Shaping a nanobody against a BMC domain protein

A phenylalanine on a helix of the target, a BMC domain-containing protein from Bacillota, nestles among the framework side chains of the starting nanobody. Nearby, the target's strands meet the binder's loops. All structures and effects on binding described here are computed predictions, not measurements.

Target sequence: MTYKGALGLIETIGLSPAAAALDAATKTADVTCIGVEKVIGVGKVVSITINLAGDVSAVQAAVESGVNAANLVGTVVSSRVIPRPHSDVEKLISMFDKSKVEKKDEEKIEESKEKKEVKKSKK

Starting nanobody: QVQLVESGGGMVQPGGSLRLSCAASGFFFSFSALSWVRRAPGKGPEWVSTIYGYRGPPSYADSVKGRFTISRDNAKNTLYLQMNSLKPEDTALYYCARFYISYSGDLGVHWGQGTQVTVSS

The two are predicted to dock like this:
């Protein structure tokens, strides 16, 4: 499993414009939804950020189409396209190791015995 | 707070079947990309499968294609891995994982604690 080249973020106020953005974006280009995040800002404003992945040109087209569709239903707060040089499989494996290095849970028991290398990489 | 809790592991004979579950909370489960990763004794982690929350087919590592099926139940916020035709090589600790994007735009991952699968005669 790999997404190639870019992440697209579209932040809307409320879930309805986020759904419109996601639908339009995925119909316009070969992108995949990684997830959706809810953010509560100052003054209790709730925003929803959809996260898209794909190659750079696909993500650019998807974000443009998603923003346009979301603005017909509600409000887009922001959008951006972020280049990514690593495959998600490589990143997933890397994040697994970092999670274990930051592990309070692993130190409960001597099960793994990986104490030397893990501590060096954490810092 | 994101939580991922795996269950359903156990001992099974070669050729047998097992279904793993991952109970999830603290995020929009229905829209999230979710993965299974396994770690065999003495080996590094190995990606197994990913399912997306919105459109797109699930994907599988070559070593499990045709034998494993990833699925999700959005009403129960639960991710599944149906494992058929199990082999001793499938013996590992199986983790579920959730991708997210941090405020800075970096890809991040939340992990569960893992559930043990042991395939032996």
């Amino acid at each position: 499993m790999t997404y190639k080249g870019a992440l697209g973020l579209i932040e809307t106020i409320g879930l309805s414009p986020a759904a419109a953005a996601l639908d339009a974006a995925t119909k316009t280009a070969d992108v995949t939804c990684i997830g959706v995040e809810k953010v509560i800002g100052v003054g209790k404003v709730v925003s929803i950020t959809i996260n898209l992945a794909g190659d750079v040109s696909a993500v650019q087209a998807a974000v443009e189409s998603g923003v346009n569709a979301a603005n017909l239903v509600g409000t887009v707060v922001s959008s951006r396209v972020i280049p990514r040089p690593h495959s998600d499989v490589e990143k997933l494996i890397s994040m697994f190791d970092k999670s274990k290095v930051e592990k309070k849970d692993e130190e409960k028991i001597e099960e793994s015995k990986e104490k030397k290398e893990v501590k060096k990489s954490k810092k | 707070q994101v939580q991922l809790v795996e269950s359903g592991g156990g001992m099974v004979q070669p050729g047998g079947s097992l279904r793993l579950s991952c109970a999830a909370s603290g995020f929009f489960f229905s829209f999230s990309a979710l993965s299974w990763v396994r770690r065999a004794p003495g080996k590094g982690p190995e990606w197994v499968s990913t399912i997306y929350g919105y459109r797109g087919p699930p994907s599988y590592a070559d070593s499990v294609k045709g034998r494993f099926t990833i699925s999700r139940d959005n009403a129960k916020n639960t991710l599944y891995l149906q494992m058929n035709s199990l082999k001793p090589e499938d013996t590992a600790l199986y983790y579920c994982a959730r991708f997210y994007i941090s405020y800075s735009g970096d890809l991040g991952v939340h992990w569960g604690q893992g559930t043990q699968v042991t395939v032996s005669s």

Numbering is sequential along each chain and follows no antibody scheme. The phenylalanine is target Phe96, and binder Arg39, Pro45, Tyr95 and Trp111 surround it. The binder's CDR1 lies along target Ile34 and Val36, CDR2 reaches the helix bearing target Asp23, and CDR3 spans strands and helix. Every mutation is made in the binder, on the best design so far, called the current lead.

Trial 1 changes Phe99 to Leu and Gly105 to Asp in CDR3. Phe99 rests on target Ile34 and Leu92, while Gly105 only grazes target Leu7, Arg80 and Ile82. Predicted affinity stands above that of the starting design, and both mutations are kept. Leu99 retains the same partners, and Asp105 forms a salt bridge with target Arg80 and lies against Ile82. Among other shifts, binder Arg55 pairs with target Asp23, and binder Ser104 loses its hydrogen bond to target Arg80. The new charge pairs plausibly help, but neither mutation can be credited alone.

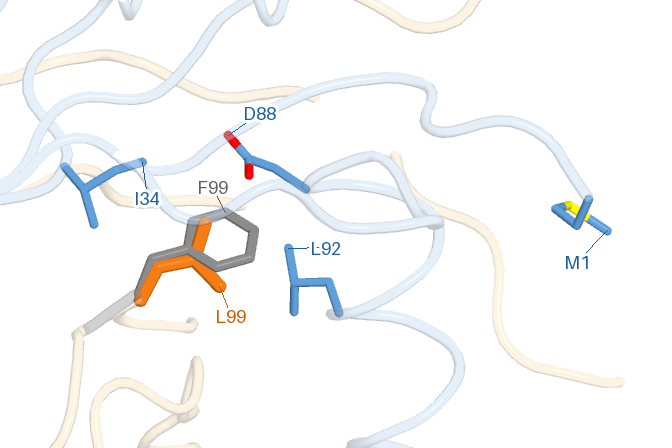
Phe99 to Leu, with the old side chain gray, the new one orange, and target residues including Ile34, Asp88 and Leu92 blue. Each close-up shows one of several predicted models, with close polar atoms joined by dashes; the description keeps to bonds found in a majority of the models.

Trial 2 changes Ala33 to Ser in CDR1. Ala33 touches target Ile34 and shares a backbone hydrogen bond with it. The mutation leaves the modelled binder about as sticky as the current lead and is not kept. Serine preserves both contacts and adds a hydrogen bond to the backbone of target Cys33, which may only repay the cost of taking its hydroxyl out of water.

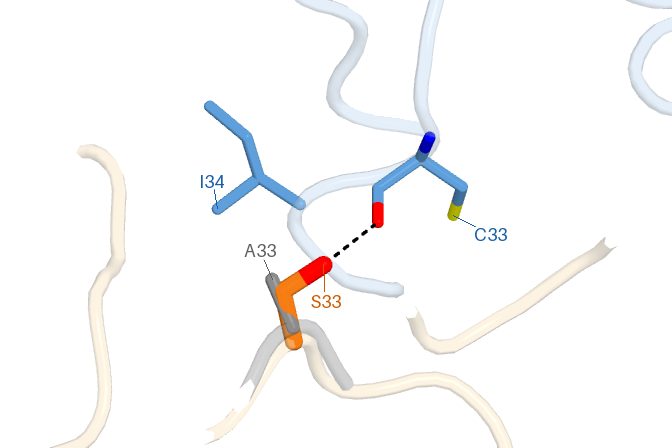
Ala33 to Ser, beside target Cys33 and Ile34.

Trial 3 changes Phe31 to Tyr in CDR1 and Tyr52 to Leu in CDR2. Phe31 sits against target Leu22 and Val36, and Tyr52 against target Thr32. Expected affinity worsens, and the current lead stays. The variant has no reliable bound structure. A hydroxyl may suit the nonpolar patch poorly, or the ring at position 52 may be missed.

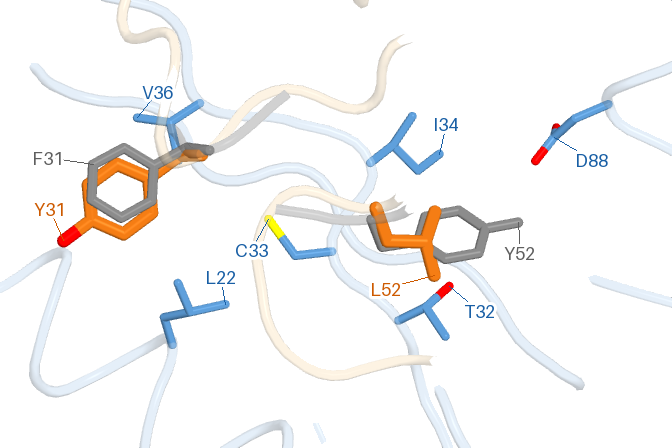
Phe31 to Tyr and Tyr52 to Leu, near target Leu22, Thr32, Ile34 and Val36.

Trial 4 changes Ile101 to Val in CDR3, where isoleucine contacts target Leu7 and Asn51. Computed affinity rises above that of the current lead, and valine is carried forward. Of the two contacts, it keeps only target Asn51. A shorter branched side chain may fit more easily against the strands, though the contacts do not explain the gain.

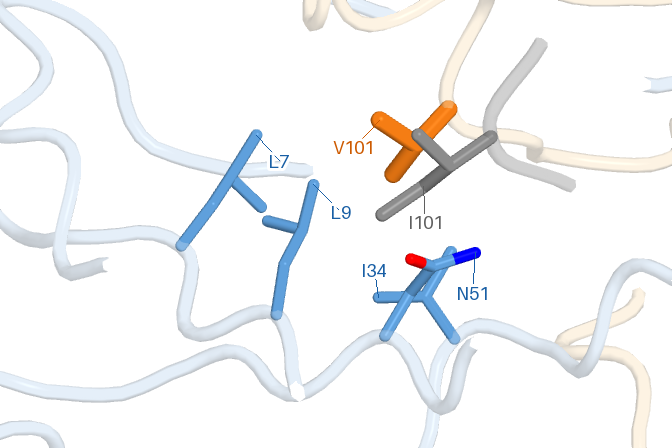
Ile101 to Val, with target Leu7, Leu9, Ile34 and Asn51.

Trial 5 changes Ser32 to Asp in CDR1 and Ala97 to Val in CDR3. Ser32 brushes target Ile34 and Gly35, and Ala97 just reaches target Leu92. The pair is predicted to make the binder far less sticky and is discarded. No dependable placement on the target emerges. Both mutations add bulk where room may be scarce, and aspartate could also bury a charge.

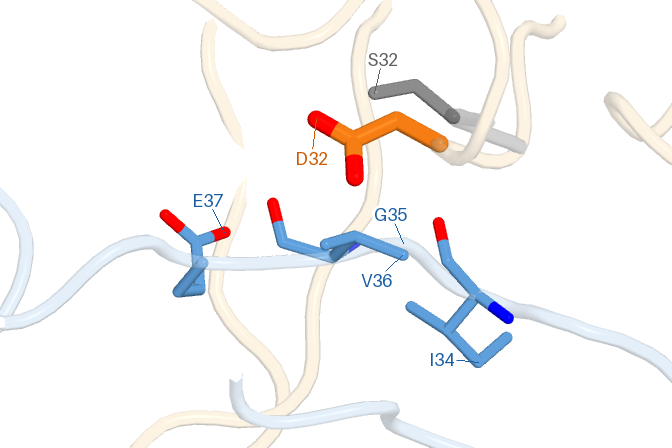
Ser32 to Asp, laid onto the earlier design's pose beside target Ile34, Gly35, Val36 and Glu37.

Trial 6 changes Tyr103 to Trp at a CDR3 position with no lasting target contact. Predicted affinity is roughly maintained, and tyrosine stays. Tryptophan also finds no steady partner, so its larger ring presumably has little to add.

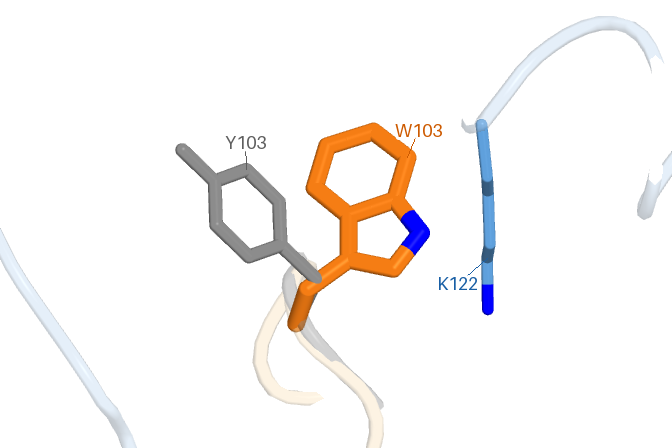
Tyr103 to Trp, with target Lys122.

Trial 7 changes Phe28 to Asp, Tyr52 to Arg and Val101 to Leu, one in each CDR. Phe28 leans on target Val36 and Lys38, Tyr52 on target Thr32, and Val101 on target Asn51. Modelled affinity stands far below that of the current lead, and none is kept. The complex cannot be modelled with confidence. Trading two aromatic rings for charges may remove useful packing, but the differently branched leucine could share the blame.

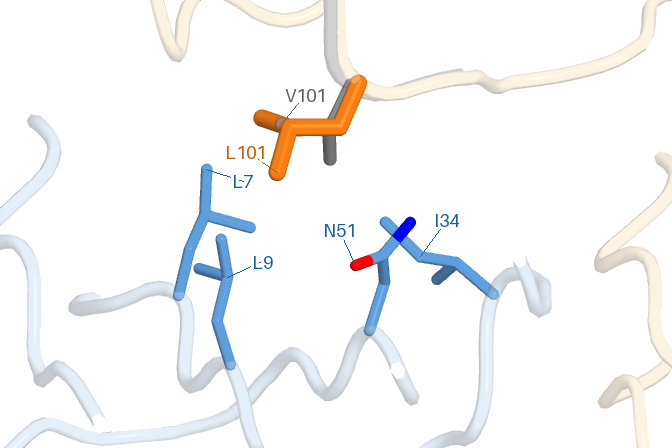
Val101 to Leu, with target Leu7, Leu9, Ile34 and Asn51.

Trial 8 changes Phe28 to Leu and Ser30 to Gly in CDR1, and Val109 to Ala in CDR3. Phe28 touches target Val36 and Lys38, Ser30 has no regular partner, and Val109 touches target Leu92 and Met95. Together they render the binder stickier in the prediction, and all three join the lead. Leu28 holds target Val36, Ala109 holds target Met95, and Gly30 remains free. Elsewhere, binder Asp106 gains a salt bridge to target Arg84 and binder Val37 meets target Ile93, while binder Arg55 loses a hydrogen bond to target Thr26. The smaller side chains may jointly let the binder settle differently.

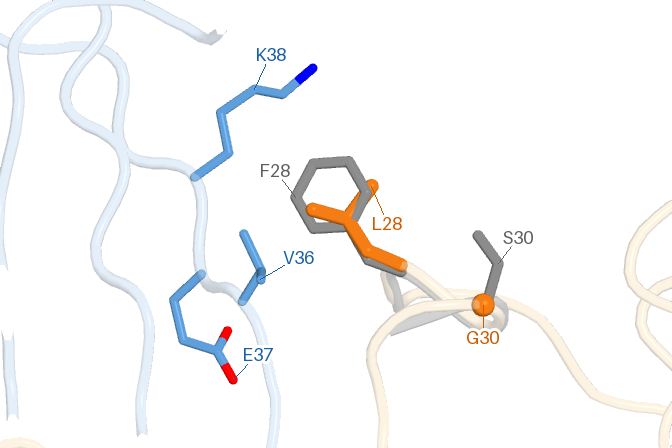
Phe28 to Leu and Ser30 to Gly, near target Val36, Glu37 and Lys38.

Trial 9 changes Arg98 to His and Asp106 to Arg in CDR3. The original residues form salt bridges with target Glu37 and Arg84, respectively. Computed affinity declines, and the pair is dropped. Neither replacement holds a target contact, and binder Gly53 loses a backbone hydrogen bond to target Cys33. Lost charge pairing is the likely cause, although the two bridges cannot be weighed separately.

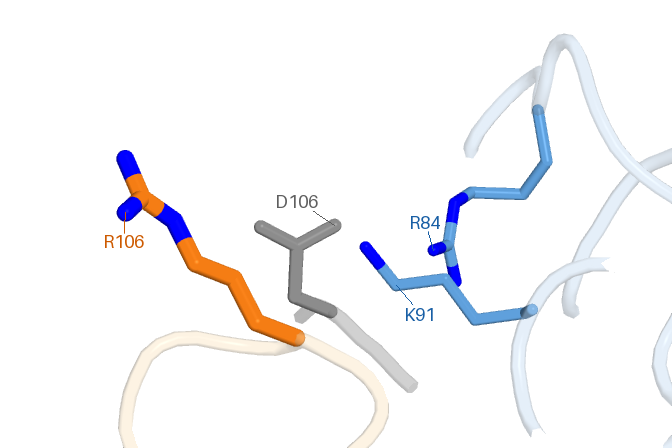
Asp106 to Arg, with target Arg84 and Lys91.

Trial 10 changes Pro57 to Gly in CDR2, where proline makes no consistent contact with the target. Expected affinity stands above that of the current lead, and glycine is adopted. It makes no steady contact either, but binder Tyr54 now touches target Cys33, while binder Arg55 leaves target Thr26. The effect is probably indirect, as removing the proline ring frees the backbone to adjust.

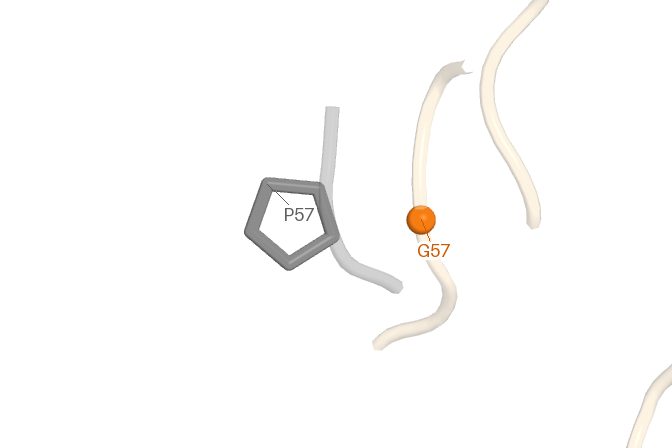
Pro57 to Gly, with no target residue close enough to be drawn.

Trial 11 changes Ala33 to Val, at the CDR1 residue whose backbone pairs with target Ile34. The modelled binder becomes far less sticky, so alanine stays. Valine still touches target Ile34, but the backbone bond disappears, as do those from binder Phe31 to target Gly35 and binder Gly53 to target Cys33. Binder Tyr54 also loses its hydrogen bond to target Asp23. Since serine is tolerated here, valine's branched bulk probably pries the backbones apart.

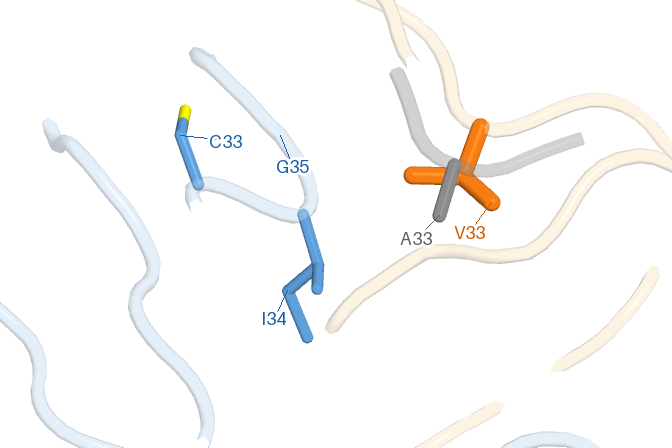
Ala33 to Val, beside target Cys33, Ile34 and Gly35.

Trial 12 changes Leu107 to Phe in CDR3, where leucine lies against target Asp88 and Lys91. Predicted affinity worsens sharply, and leucine is retained. The ring contacts target Arg84 and Lys91. Binder Ala97 and Leu99 gain contacts on the helix, but binder Val37 loses target Leu92, suggesting that the larger side chain shifts the helix against the framework.

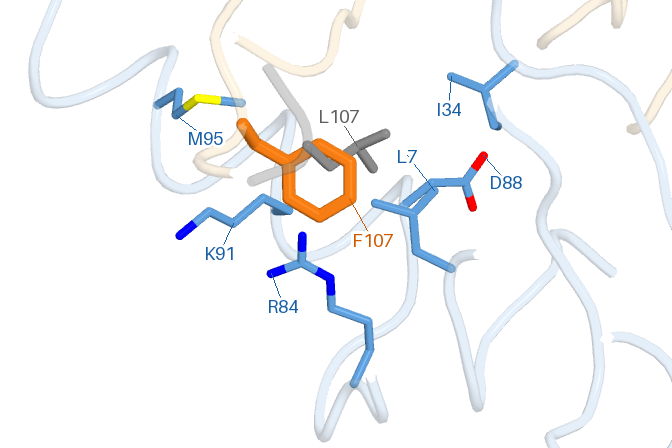
Leu107 to Phe, among target residues including Arg84, Asp88, Lys91 and Met95.

Trial 13 changes Leu28 to Trp, Arg98 to Tyr and Tyr103 to Leu. In the current lead, Leu28 touches target Val36 and Lys38, Arg98 pairs with target Glu37, and Tyr103 now reaches target Val39. Computed affinity falls far below that of the current lead, and the set is rejected. No trustworthy bound arrangement is found. Crowding at position 28 and removal of the charge at 98 are both plausible causes.

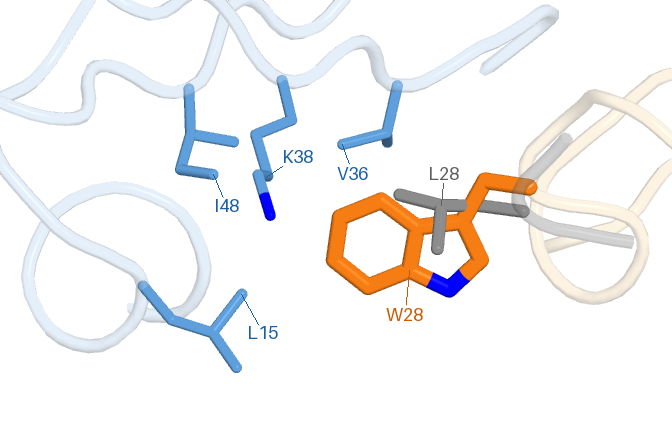
Leu28 to Trp, with target Leu15, Val36, Lys38 and Ile48.

Trial 14 changes Tyr103 to Pro, removing the aromatic ring that touches target Val39. The binder is predicted to be scarcely more or less sticky, and the lead is unchanged. Proline has no steady target contact, which suggests that the tyrosine's contact contributes little.

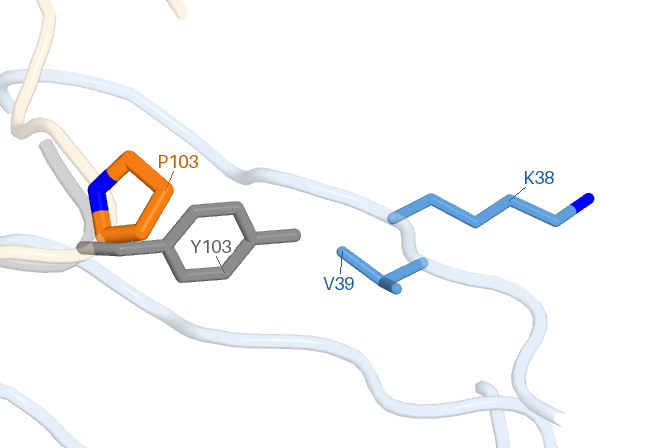
Tyr103 to Pro, near target Lys38 and Val39.

Trial 15 changes Ser32 to Asn in CDR1, where serine lightly touches target Ile34 and Gly35. Expected affinity drops steeply, and serine stays. Asparagine grazes those residues and target Val36, but the backbone bonds from binder Phe31 to target Gly35 and binder Gly53 to target Cys33 are lost. Binder Tyr52 also parts from target Ile34. Asparagine is neutral, so size may be enough to disturb this position, a reading that also fits the earlier aspartate variant.

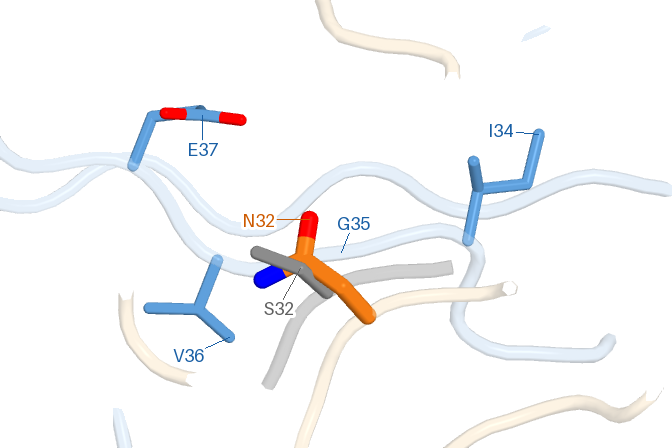
Ser32 to Asn, beside target Ile34, Gly35, Val36 and Glu37.

The best design overall is the lead from trial 10, predicted to bind far better than the start and with a confidently modelled interface. It carries Phe28 to Leu, Ser30 to Gly, Pro57 to Gly, Phe99 to Leu, Ile101 to Val, Gly105 to Asp and Val109 to Ala.

Final nanobody: QVQLVESGGGMVQPGGSLRLSCAASGFLFGFSALSWVRRAPGKGPEWVSTIYGYRGGPSYADSVKGRFTISRDNAKNTLYLQMNSLKPEDTALYYCARLYVSYSDDLGAHWGQGTQVTVSS

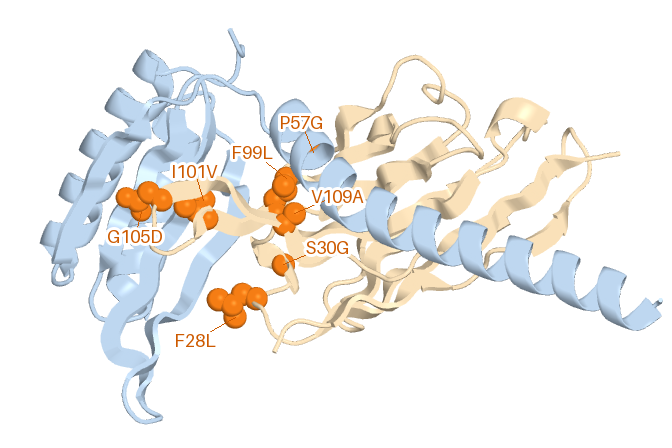
The whole final complex, with the target pale blue, the binder pale orange, and side chains that differ from the start as orange spheres.

The predictions favor a binder whose backbone, at Phe31, Ala33 and Gly53, bonds to the target strand from Cys33 to Gly35. That close approach appears to need small side chains, with serine at binder position 32 and alanine or serine at 33. Around it, the best design keeps aromatic rings at 31, 52 and 54, while framework residues Val37, Pro45, Trp47, Tyr95 and Trp111 cover the nonpolar helix face of target Val89, Leu92, Ile93 and Phe96.

They also favor complementary charges, with binder Arg98, Asp105 and Asp106 facing target Glu37, Arg80 and Arg84, and modest aliphatic side chains at binder positions 28, 99, 101, 107 and 109, although several of these preferences rest on combined mutations. Glycine suits binder position 57, and 103 tolerates varied residues. The changes to avoid, by these predictions, are added bulk at binder positions 32, 33 and 107 and combinations that remove the salt bridges or put charges in place of packed aromatic rings.